The surface of protein aveugle (from Thoracicalcarea, and possibly a single domain) covered by this antibody Fv is mostly helical, with a small contribution from loops. Polar and charged side chains dominate it, interspersed with a little hydrophobic surface.

Target sequence: MTRASAPPRLVYRWSVTDVQKWLRRHLSDYHSLYSEHFLQHDIAGAALVRLSRPQLQNMGIADPKHREDIYREIAKLRLKSDLLEIRNVYTNVKGDAVLV

Starting Fv: VH: QVQLQQSDAELVKPGASVKISCKASGYTFTDIDMHWAKQKPEQGLEWIGYIDPENGDTKYNEKFKGKATLTADKSSSTAYMQLNSLTSEDSAVYFCKRGTYGHWGQGTTLTVSS VL: DIQMTQSPASLSVSVGETVTITCRASENIDDNFAWYQQKQGKSPQLLVYAADFLADGVPSRFSGSGSGTQYSLKINSLQSEDFGSYYCQHFYSTPYTFGGGTRLEIK

Here is the predicted structure of the unmutated complex.
């Protein structure tokens, strides 16, 4: 039996574990540096898609280039999630803004 | 630096109630759920429940419903667990834990004896 | 409720040996899983999260593996500071149950 687990398609439903897997897969260098920052702040999918650049700094990600790279990947993820929600007749999209 | 400071050991009589505290520092208290666990030497660890300190929402292990009540005080960054109708079976070390994989408090030993 | 069956319950081994501890979940938990180490008189400390992610500061001689219902912790070249108790826990659905624990004694 091989490993077949995949995170839910809607990022909002991701567990803390799913976020860690995503971080390792898509931002592997930053997973090495910051996995504990995300883990210790209990970042699950709902929190992940709402993270702002100031919140990344408050989590201890002090390098602004690292914050921008991470924020950019979160933004991509948020866009994919918003497109899935539109197909499910849920909430609208406000450009880069995340519904609170 | 994240710290969870639990209240001191308690010695209480059967039938009483006790309130164990867990004071959080080094992070924004309301951002992360607080979990509680019970440890008896012969029975290992049991998960009691968690509280969302932002809005007070709780989730309990069914085994502990009616026994444990979880609360949180935002102004003091302190989570509480009240244990009611104590019996010798409630004698254990109780831990608070920050979030899913997070930091653990130092533990509070509760002894229930006549 | 998801049951976590942890084995062995206890183990006596010598420094330098390699040990494996296992946890089996009664249903798929999708790597929502952790290993903890607990020294006597202390609180548990995270060793491994998400099945195979090593927590910061944990020596590389520790490793986690598994998926689905079957998970393992391996300790290579056991050191004297590694003895104590080990617990697994899942986080797939409430209640977030623990395994029964493994007491590791060095002899």
């Amino acid at each position: 039996m091989t490993r077949a687990s995949a995170p839910p398609r809607l990022v909002y439903r991701w567990s803390v574990t799913d976020v860690q897997k995503w971080l390792r897969r898509h931002l592997s260098d930053y997973h090495s540096l910051y996995s504990e920052h995300f883990l210790q702040h209990d970042i699950a999918g709902a929190a992940l898609v709402r993270l702002s650049r100031p919140q990344l700094q408050n989590m201890g990600i002090a390098d602004p280039k690292h914050r921008e790279d991470i924020y950019r990947e979160i933004a991509k993820l948020r866009l994919k999630s918003d497109l899935l929600e539109i197909r499910n007749v849920y909430t609208n999209v406000k450009g880069d803004a995340v519904l609170v | 630096q994240v710290q969870l400071q639990q209240s001191d050991a308690e010695l209480v009589k059967p039938g009483a109630s006790v309130k164990i505290s867990c004071k959080a520092s080094g992070y924004t208290f309301t951002d992360i759920d607080m979990h509680w666990a019970k440890q008896k030497p012969e029975q290992g660890l049991e998960w009691i429940g968690y509280i969302d300190p932002e809005n007070g929402d709780t989730k309990y292990n069914e085994k502990f419903k009616g026994k444990a009540t979880l609360t949180a005080d935002k102004s003091s960054s302190t989570a509480y667990m009240q244990l009611n109708s104590l019996t010798s079976e409630d004698s254990a070390v109780y831990f608070c834990k920050r979030g899913t994989y997070g930091h653990w408090g130092q533990g509070t030993t509760l002894t229930v004896s006549s | 409720d998801i049951q976590m069956t942890q084995s062995p319950a206890s183990l006596s081994v010598s420094v330098g040996e390699t040990v494996t501890i296992t946890c089996r979940a009664s249903e798929n938990i999708d790597d929502n899983f952790a290993w903890y180490q607990q020294k006597q008189g202390k609180s548990p400390q995270l060793l491994v999260y998400a099945a195979d992610f090593l927590a910061d500061g944990v020596p590389s001689r520790f490793s986690g593996s598994g998926s689905g219902t079957q998970y393992s912790l391996k300790i290579n070249s056991l050191q004297s500071e590694d003895f104590g108790s080990y617990y697994c826990q899942h986080f797939y659905s409430t209640p977030y149950t623990f395994g029964g624990g493994t007491r590791l004694e060095i002899k």

HC and LC mark the antibody's heavy and light chains, and numbering runs sequentially along each chain shown. Every structure and every effect on binding here comes from computer prediction, not measurement. Each candidate is compared with the baseline, the best design up to that point.

## Candidate 1: HC Ile32Phe

With HC Ile32Phe, in CDR-H1, computed binding goes down. The isoleucine rests against target His41 and Asp42, where a larger, rigid ring may fit poorly. The variant cannot be placed reliably, so this remains an inference.

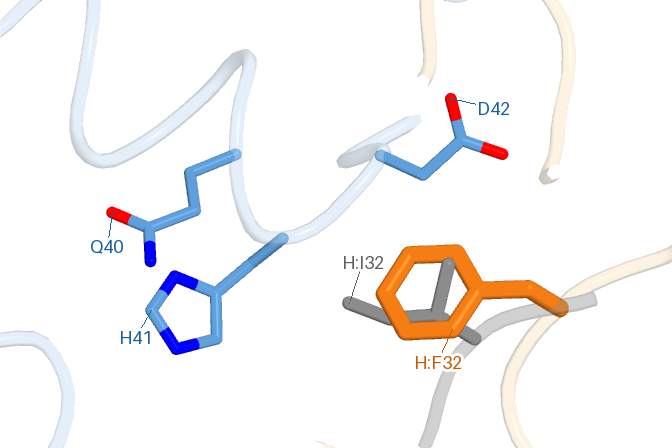
HC Ile32Phe near target Gln40, His41 and Asp42, with the old side chain gray, the new one orange and target residues blue. Throughout, dashed lines are the polar contacts of just the one model drawn; the text counts only contacts that most of the models share.

## Candidate 2: LC Asp52Gln

LC Asp52Gln, in CDR-L2, comes out behind in the prediction. The aspartate forms a salt bridge with target Arg24, which neutral glutamine cannot reproduce. That may contribute, but the new complex is too uncertain to show what glutamine does instead.

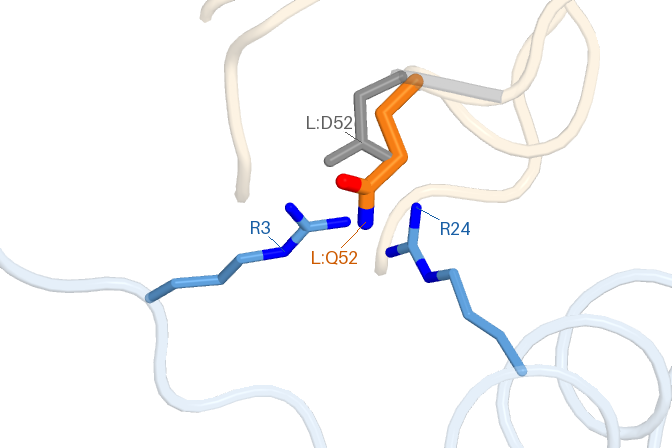
LC Asp52Gln laid onto the earlier pose, with target Arg3 and Arg24.

## Candidate 3: LC Tyr49Leu

The framework substitution LC Tyr49Leu brings a predicted loss. Tyrosine lies against target Gln20 and Leu39 and hydrogen-bonds to Gln20 and Ser35. Leucine is shorter and has no hydroxyl, a plausible handicap, although no dependable pose emerges.

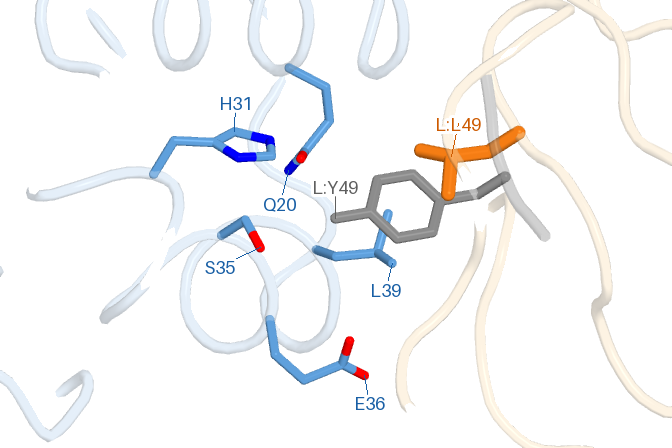
LC Tyr49Leu among target Gln20, His31, Ser35, Glu36 and Leu39.

## Candidate 4: HC Gly102Trp

Predicted affinity falls with HC Gly102Trp, in CDR-H3. The glycine only grazes target Gln40, and the variant's placement is unresolved. The loop may lack room for an indole or need glycine's backbone freedom. The starting design remains the baseline.

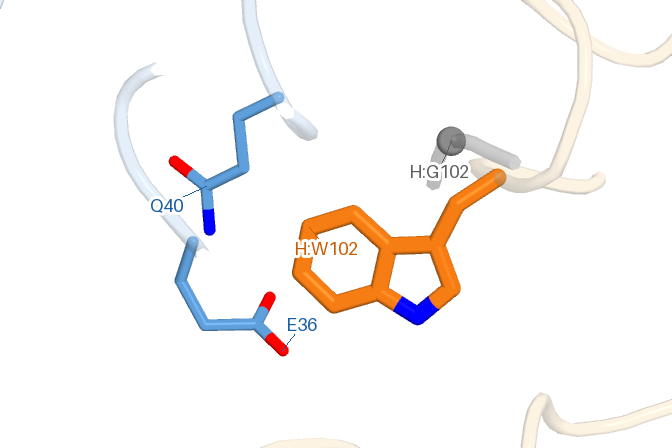
HC Gly102Trp with target Glu36 and Gln40.

## Candidate 5: LC Ala55Lys

LC Ala55Lys, in CDR-L2, yields a predicted gain and becomes the baseline. Alanine scarcely reaches target Glu36, whereas lysine forms a salt bridge with it. Length and positive charge together probably account for the benefit.

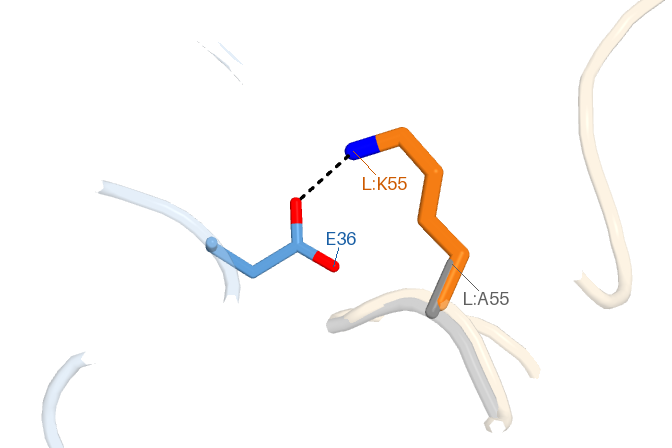
LC Ala55Lys beside target Glu36.

## Candidate 6: LC Asp56Asn

Computed binding goes up with the neighboring substitution LC Asp56Asn, which is carried forward. Both residues lean on target Glu36 and make a backbone hydrogen bond to it, but aspartate also brings a negative charge close to that carboxylate. The similarly sized amide appears to preserve the fit while relieving repulsion.

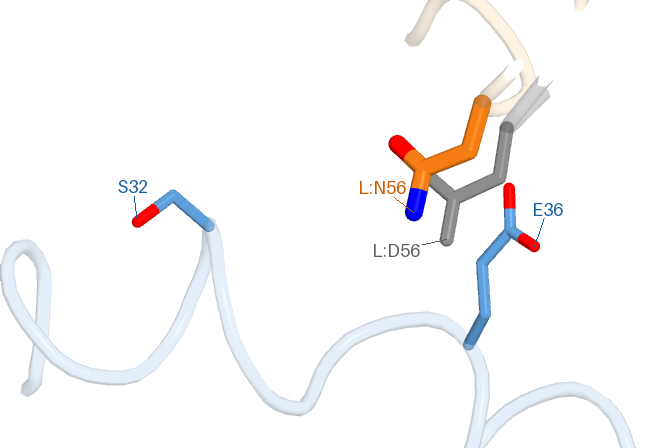
LC Asp56Asn with target Ser32 and Glu36.

## Candidate 7: LC Asp30Asn

LC Asp30Asn, in CDR-L1, comes out far behind in the prediction. The aspartate sits near the like charge of target Asp18; asparagine instead contacts target Ser5, and the pose shifts. Removing repulsion would ordinarily help, so the loss may reflect the altered pose.

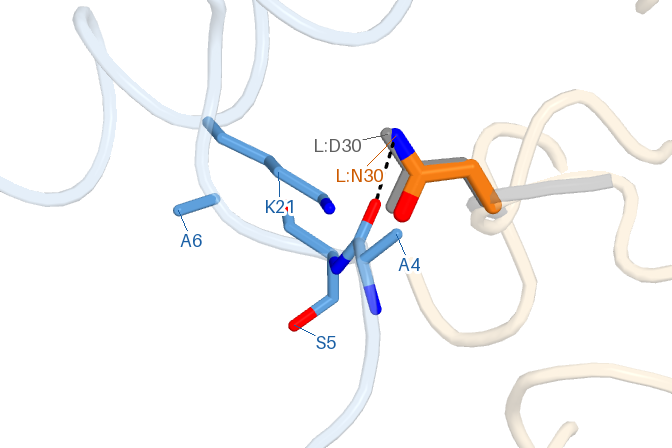
LC Asp30Asn with target Ala4, Ser5, Ala6 and Lys21.

## Candidate 8: LC Tyr49Phe

With LC Tyr49Phe, predicted affinity falls sharply. The ring still meets target Gln20 and Leu39, but the hydrogen bond to target Ser35 is gone. Only the hydroxyl has been removed, so it seems important here, consistent with the leucine result.

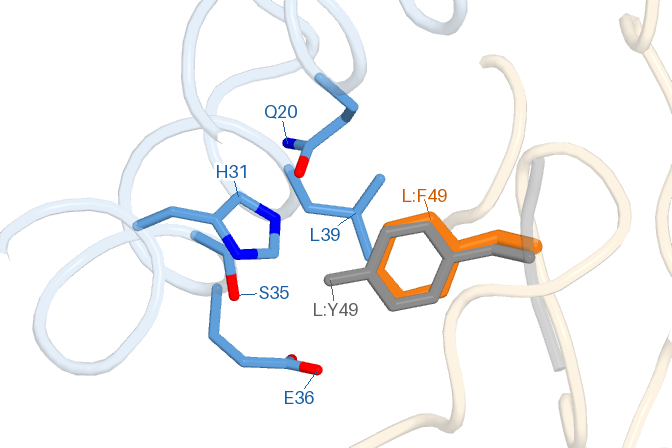
LC Tyr49Phe among target Gln20, His31, Ser35, Glu36 and Leu39.

## Candidate 9: LC Asp52Ser

LC Asp52Ser produces a large predicted loss. The salt bridge to target Arg24 disappears, serine finds no lasting partner, and the antibody adopts a different pose. A small neutral residue may offer too little to hold the earlier arrangement.

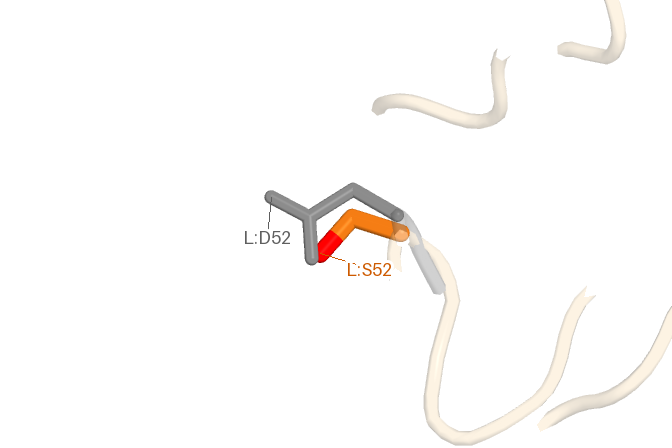
LC Asp52Ser with the old binder laid onto the new pose and no target residue near enough to draw.

## Candidate 10: HC Asp52Lys

On the other chain, HC Asp52Lys in CDR-H2 comes out ahead in the prediction and joins the baseline. Neither residue contacts the target consistently, so contacts do not explain the result. A longer-range effect of reversing the charge is one possibility.

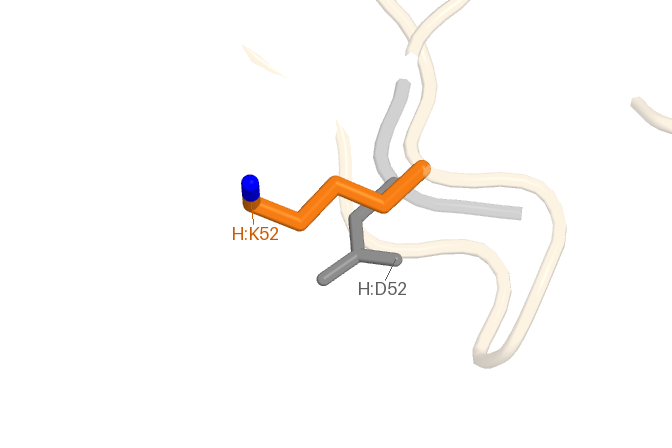
HC Asp52Lys, with no target residue near enough to draw.

## Candidate 11: LC Asn32Met

Computed binding goes down steeply with LC Asn32Met, in CDR-L1. Methionine keeps the packing against target Thr17 but loses asparagine's hydrogen bonds to target Ser15 and Thr17. These hydroxyl-bearing residues seem to need a polar partner, and an added contact between HC Thr100 and target Val16 does not compensate.

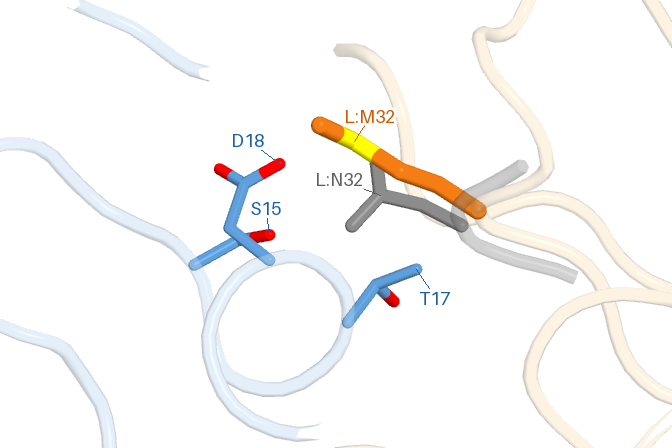
LC Asn32Met with target Ser15, Thr17 and Asp18.

## Candidate 12: LC Asp30Gly

LC Asp30Gly leaves predicted affinity essentially unchanged and is not kept. The negative charge near target Asp18 vanishes, and glycine merely brushes target Thr17 and Lys21. The repulsion may be minor, or its relief may be offset by a more flexible loop.

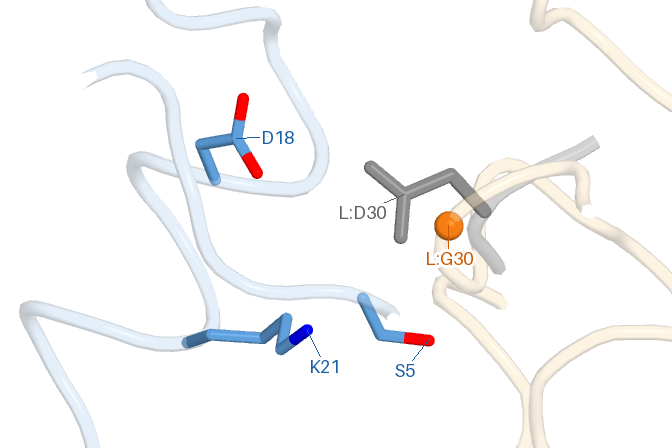
LC Asp30Gly with target Ser5, Asp18 and Lys21.

## Candidate 13: LC Asp52Tyr

LC Asp52Tyr comes out about level in the prediction, so the baseline stands. Tyrosine gives up the salt bridge to target Arg24 and makes only glancing contact with target Ala4, while HC Thr100 gains contact with target Val16. The bridge is therefore not indispensable. Tyrosine may allow compensation that glutamine and serine do not, though the contacts leave this unsettled.

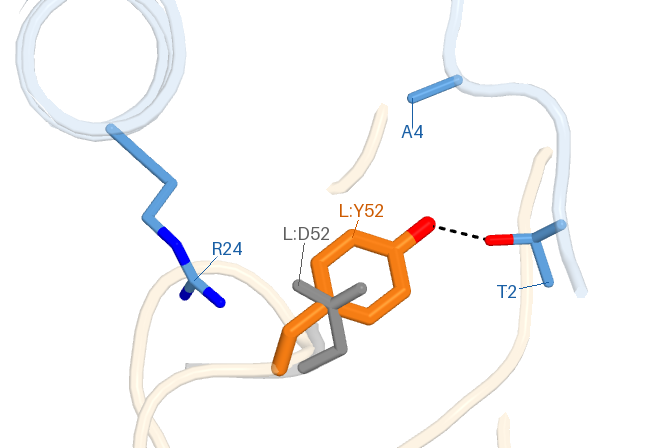
LC Asp52Tyr with target Thr2, Ala4 and Arg24.

## Candidate 14: LC Phe53Met

Predicted affinity rises with LC Phe53Met, in CDR-L2, and the substitution is retained. Both side chains nestle against target Gln20, Lys21, Arg24 and His31, so no new partner explains the gain. Flexible methionine may conform to these residues better than a flat ring does.

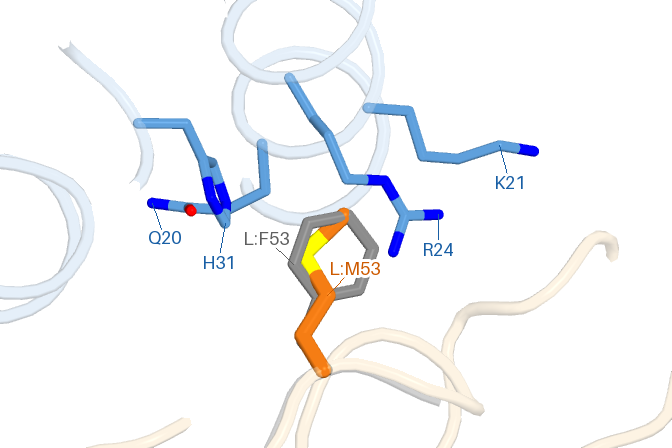
LC Phe53Met among target Gln20, Lys21, Arg24 and His31.

## Candidate 15: LC Met53Pro

LC Met53Pro gives a predicted loss. Proline keeps contact with target His31 but not with Gln20, Lys21 or Arg24, and LC Ala50 loses its packing against target Thr17. Short reach is a likely cause, perhaps compounded by proline's constraint on the backbone.

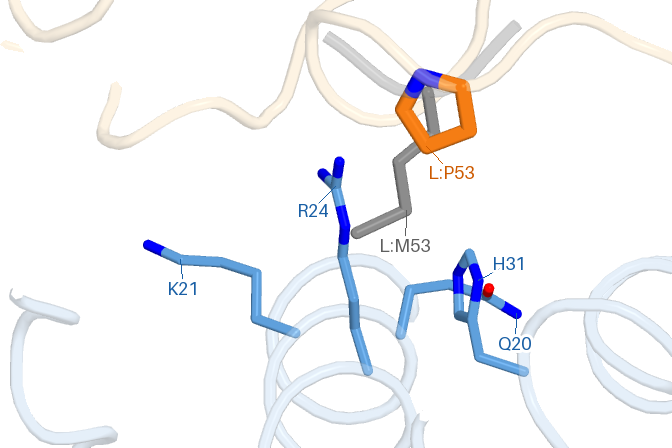
LC Met53Pro with target Gln20, Lys21, Arg24 and His31.

## Candidate 16: LC Asp30Asn

LC Asp30Asn, now on a baseline that includes HC Lys52 and LC Met53, leaves computed binding about the same and is not adopted. Asparagine removes the like charge near target Asp18 and only skims target Ala4, Ala6, Thr17 and Lys21. The large predicted loss in candidate 7 thus appears to depend on background or pose.

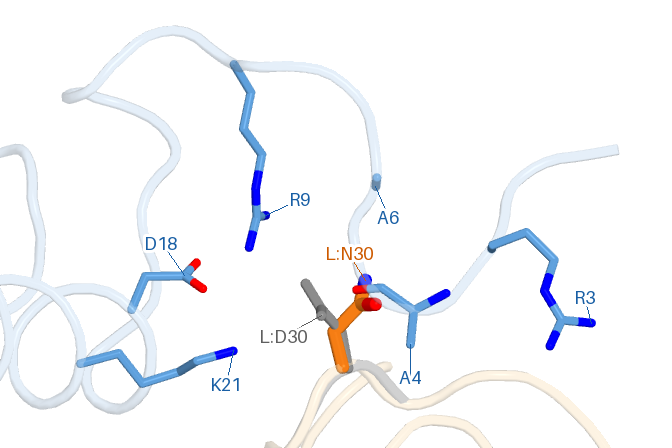
LC Asp30Asn with target Arg3, Ala4, Ala6, Arg9, Asp18 and Lys21.

## The resulting design and what the target favors

The best design carries HC Asp52Lys with LC Phe53Met, Ala55Lys and Asp56Asn. It comes out far ahead of the start in the prediction, and its interface is modelled with confidence.

Final Fv: VH: QVQLQQSDAELVKPGASVKISCKASGYTFTDIDMHWAKQKPEQGLEWIGYIKPENGDTKYNEKFKGKATLTADKSSSTAYMQLNSLTSEDSAVYFCKRGTYGHWGQGTTLTVSS VL: DIQMTQSPASLSVSVGETVTITCRASENIDDNFAWYQQKQGKSPQLLVYAADMLKNGVPSRFSGSGSGTQYSLKINSLQSEDFGSYYCQHFYSTPYTFGGGTRLEIK

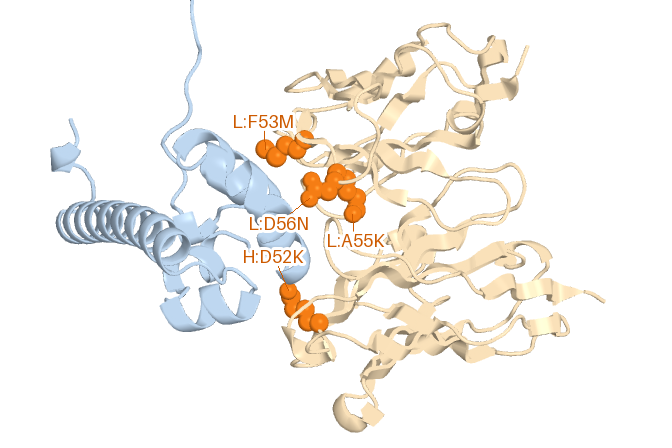
The final complex, with the target pale blue, the binder pale orange and side chains that differ from the start as orange spheres.

The predictions favor a positive residue at LC 55 and a neutral amide at LC 56, both facing target Glu36. At LC 53 they prefer a long, flexible hydrophobic side chain spanning target Gln20, Lys21, Arg24 and His31. They also favor preserving the hydrogen bonds from LC Tyr49 to target Ser35 and from LC Asn32 to target Ser15 and Thr17. Aspartate suits LC 52, opposite target Arg24, although tyrosine does about as well. Lysine is preferred to aspartate at HC 52, for no evident contact reason.

The rest of the modelled interface goes largely untested. HC Arg98 engages target Gln40, HC Thr100 and Tyr101 cover target Val16 while hydrogen-bonding to target Asp42 and Thr17 respectively, and LC Asp31 pairs with target Lys21.

The predictions argue against bulky aromatics at HC 32 and 102, nonpolar replacements at LC 32 and 49, glutamine or serine at LC 52, and proline at LC 53. Removing a like charge is best judged site by site: it brings a predicted gain beside target Glu36, but none at LC 30, beside target Asp18.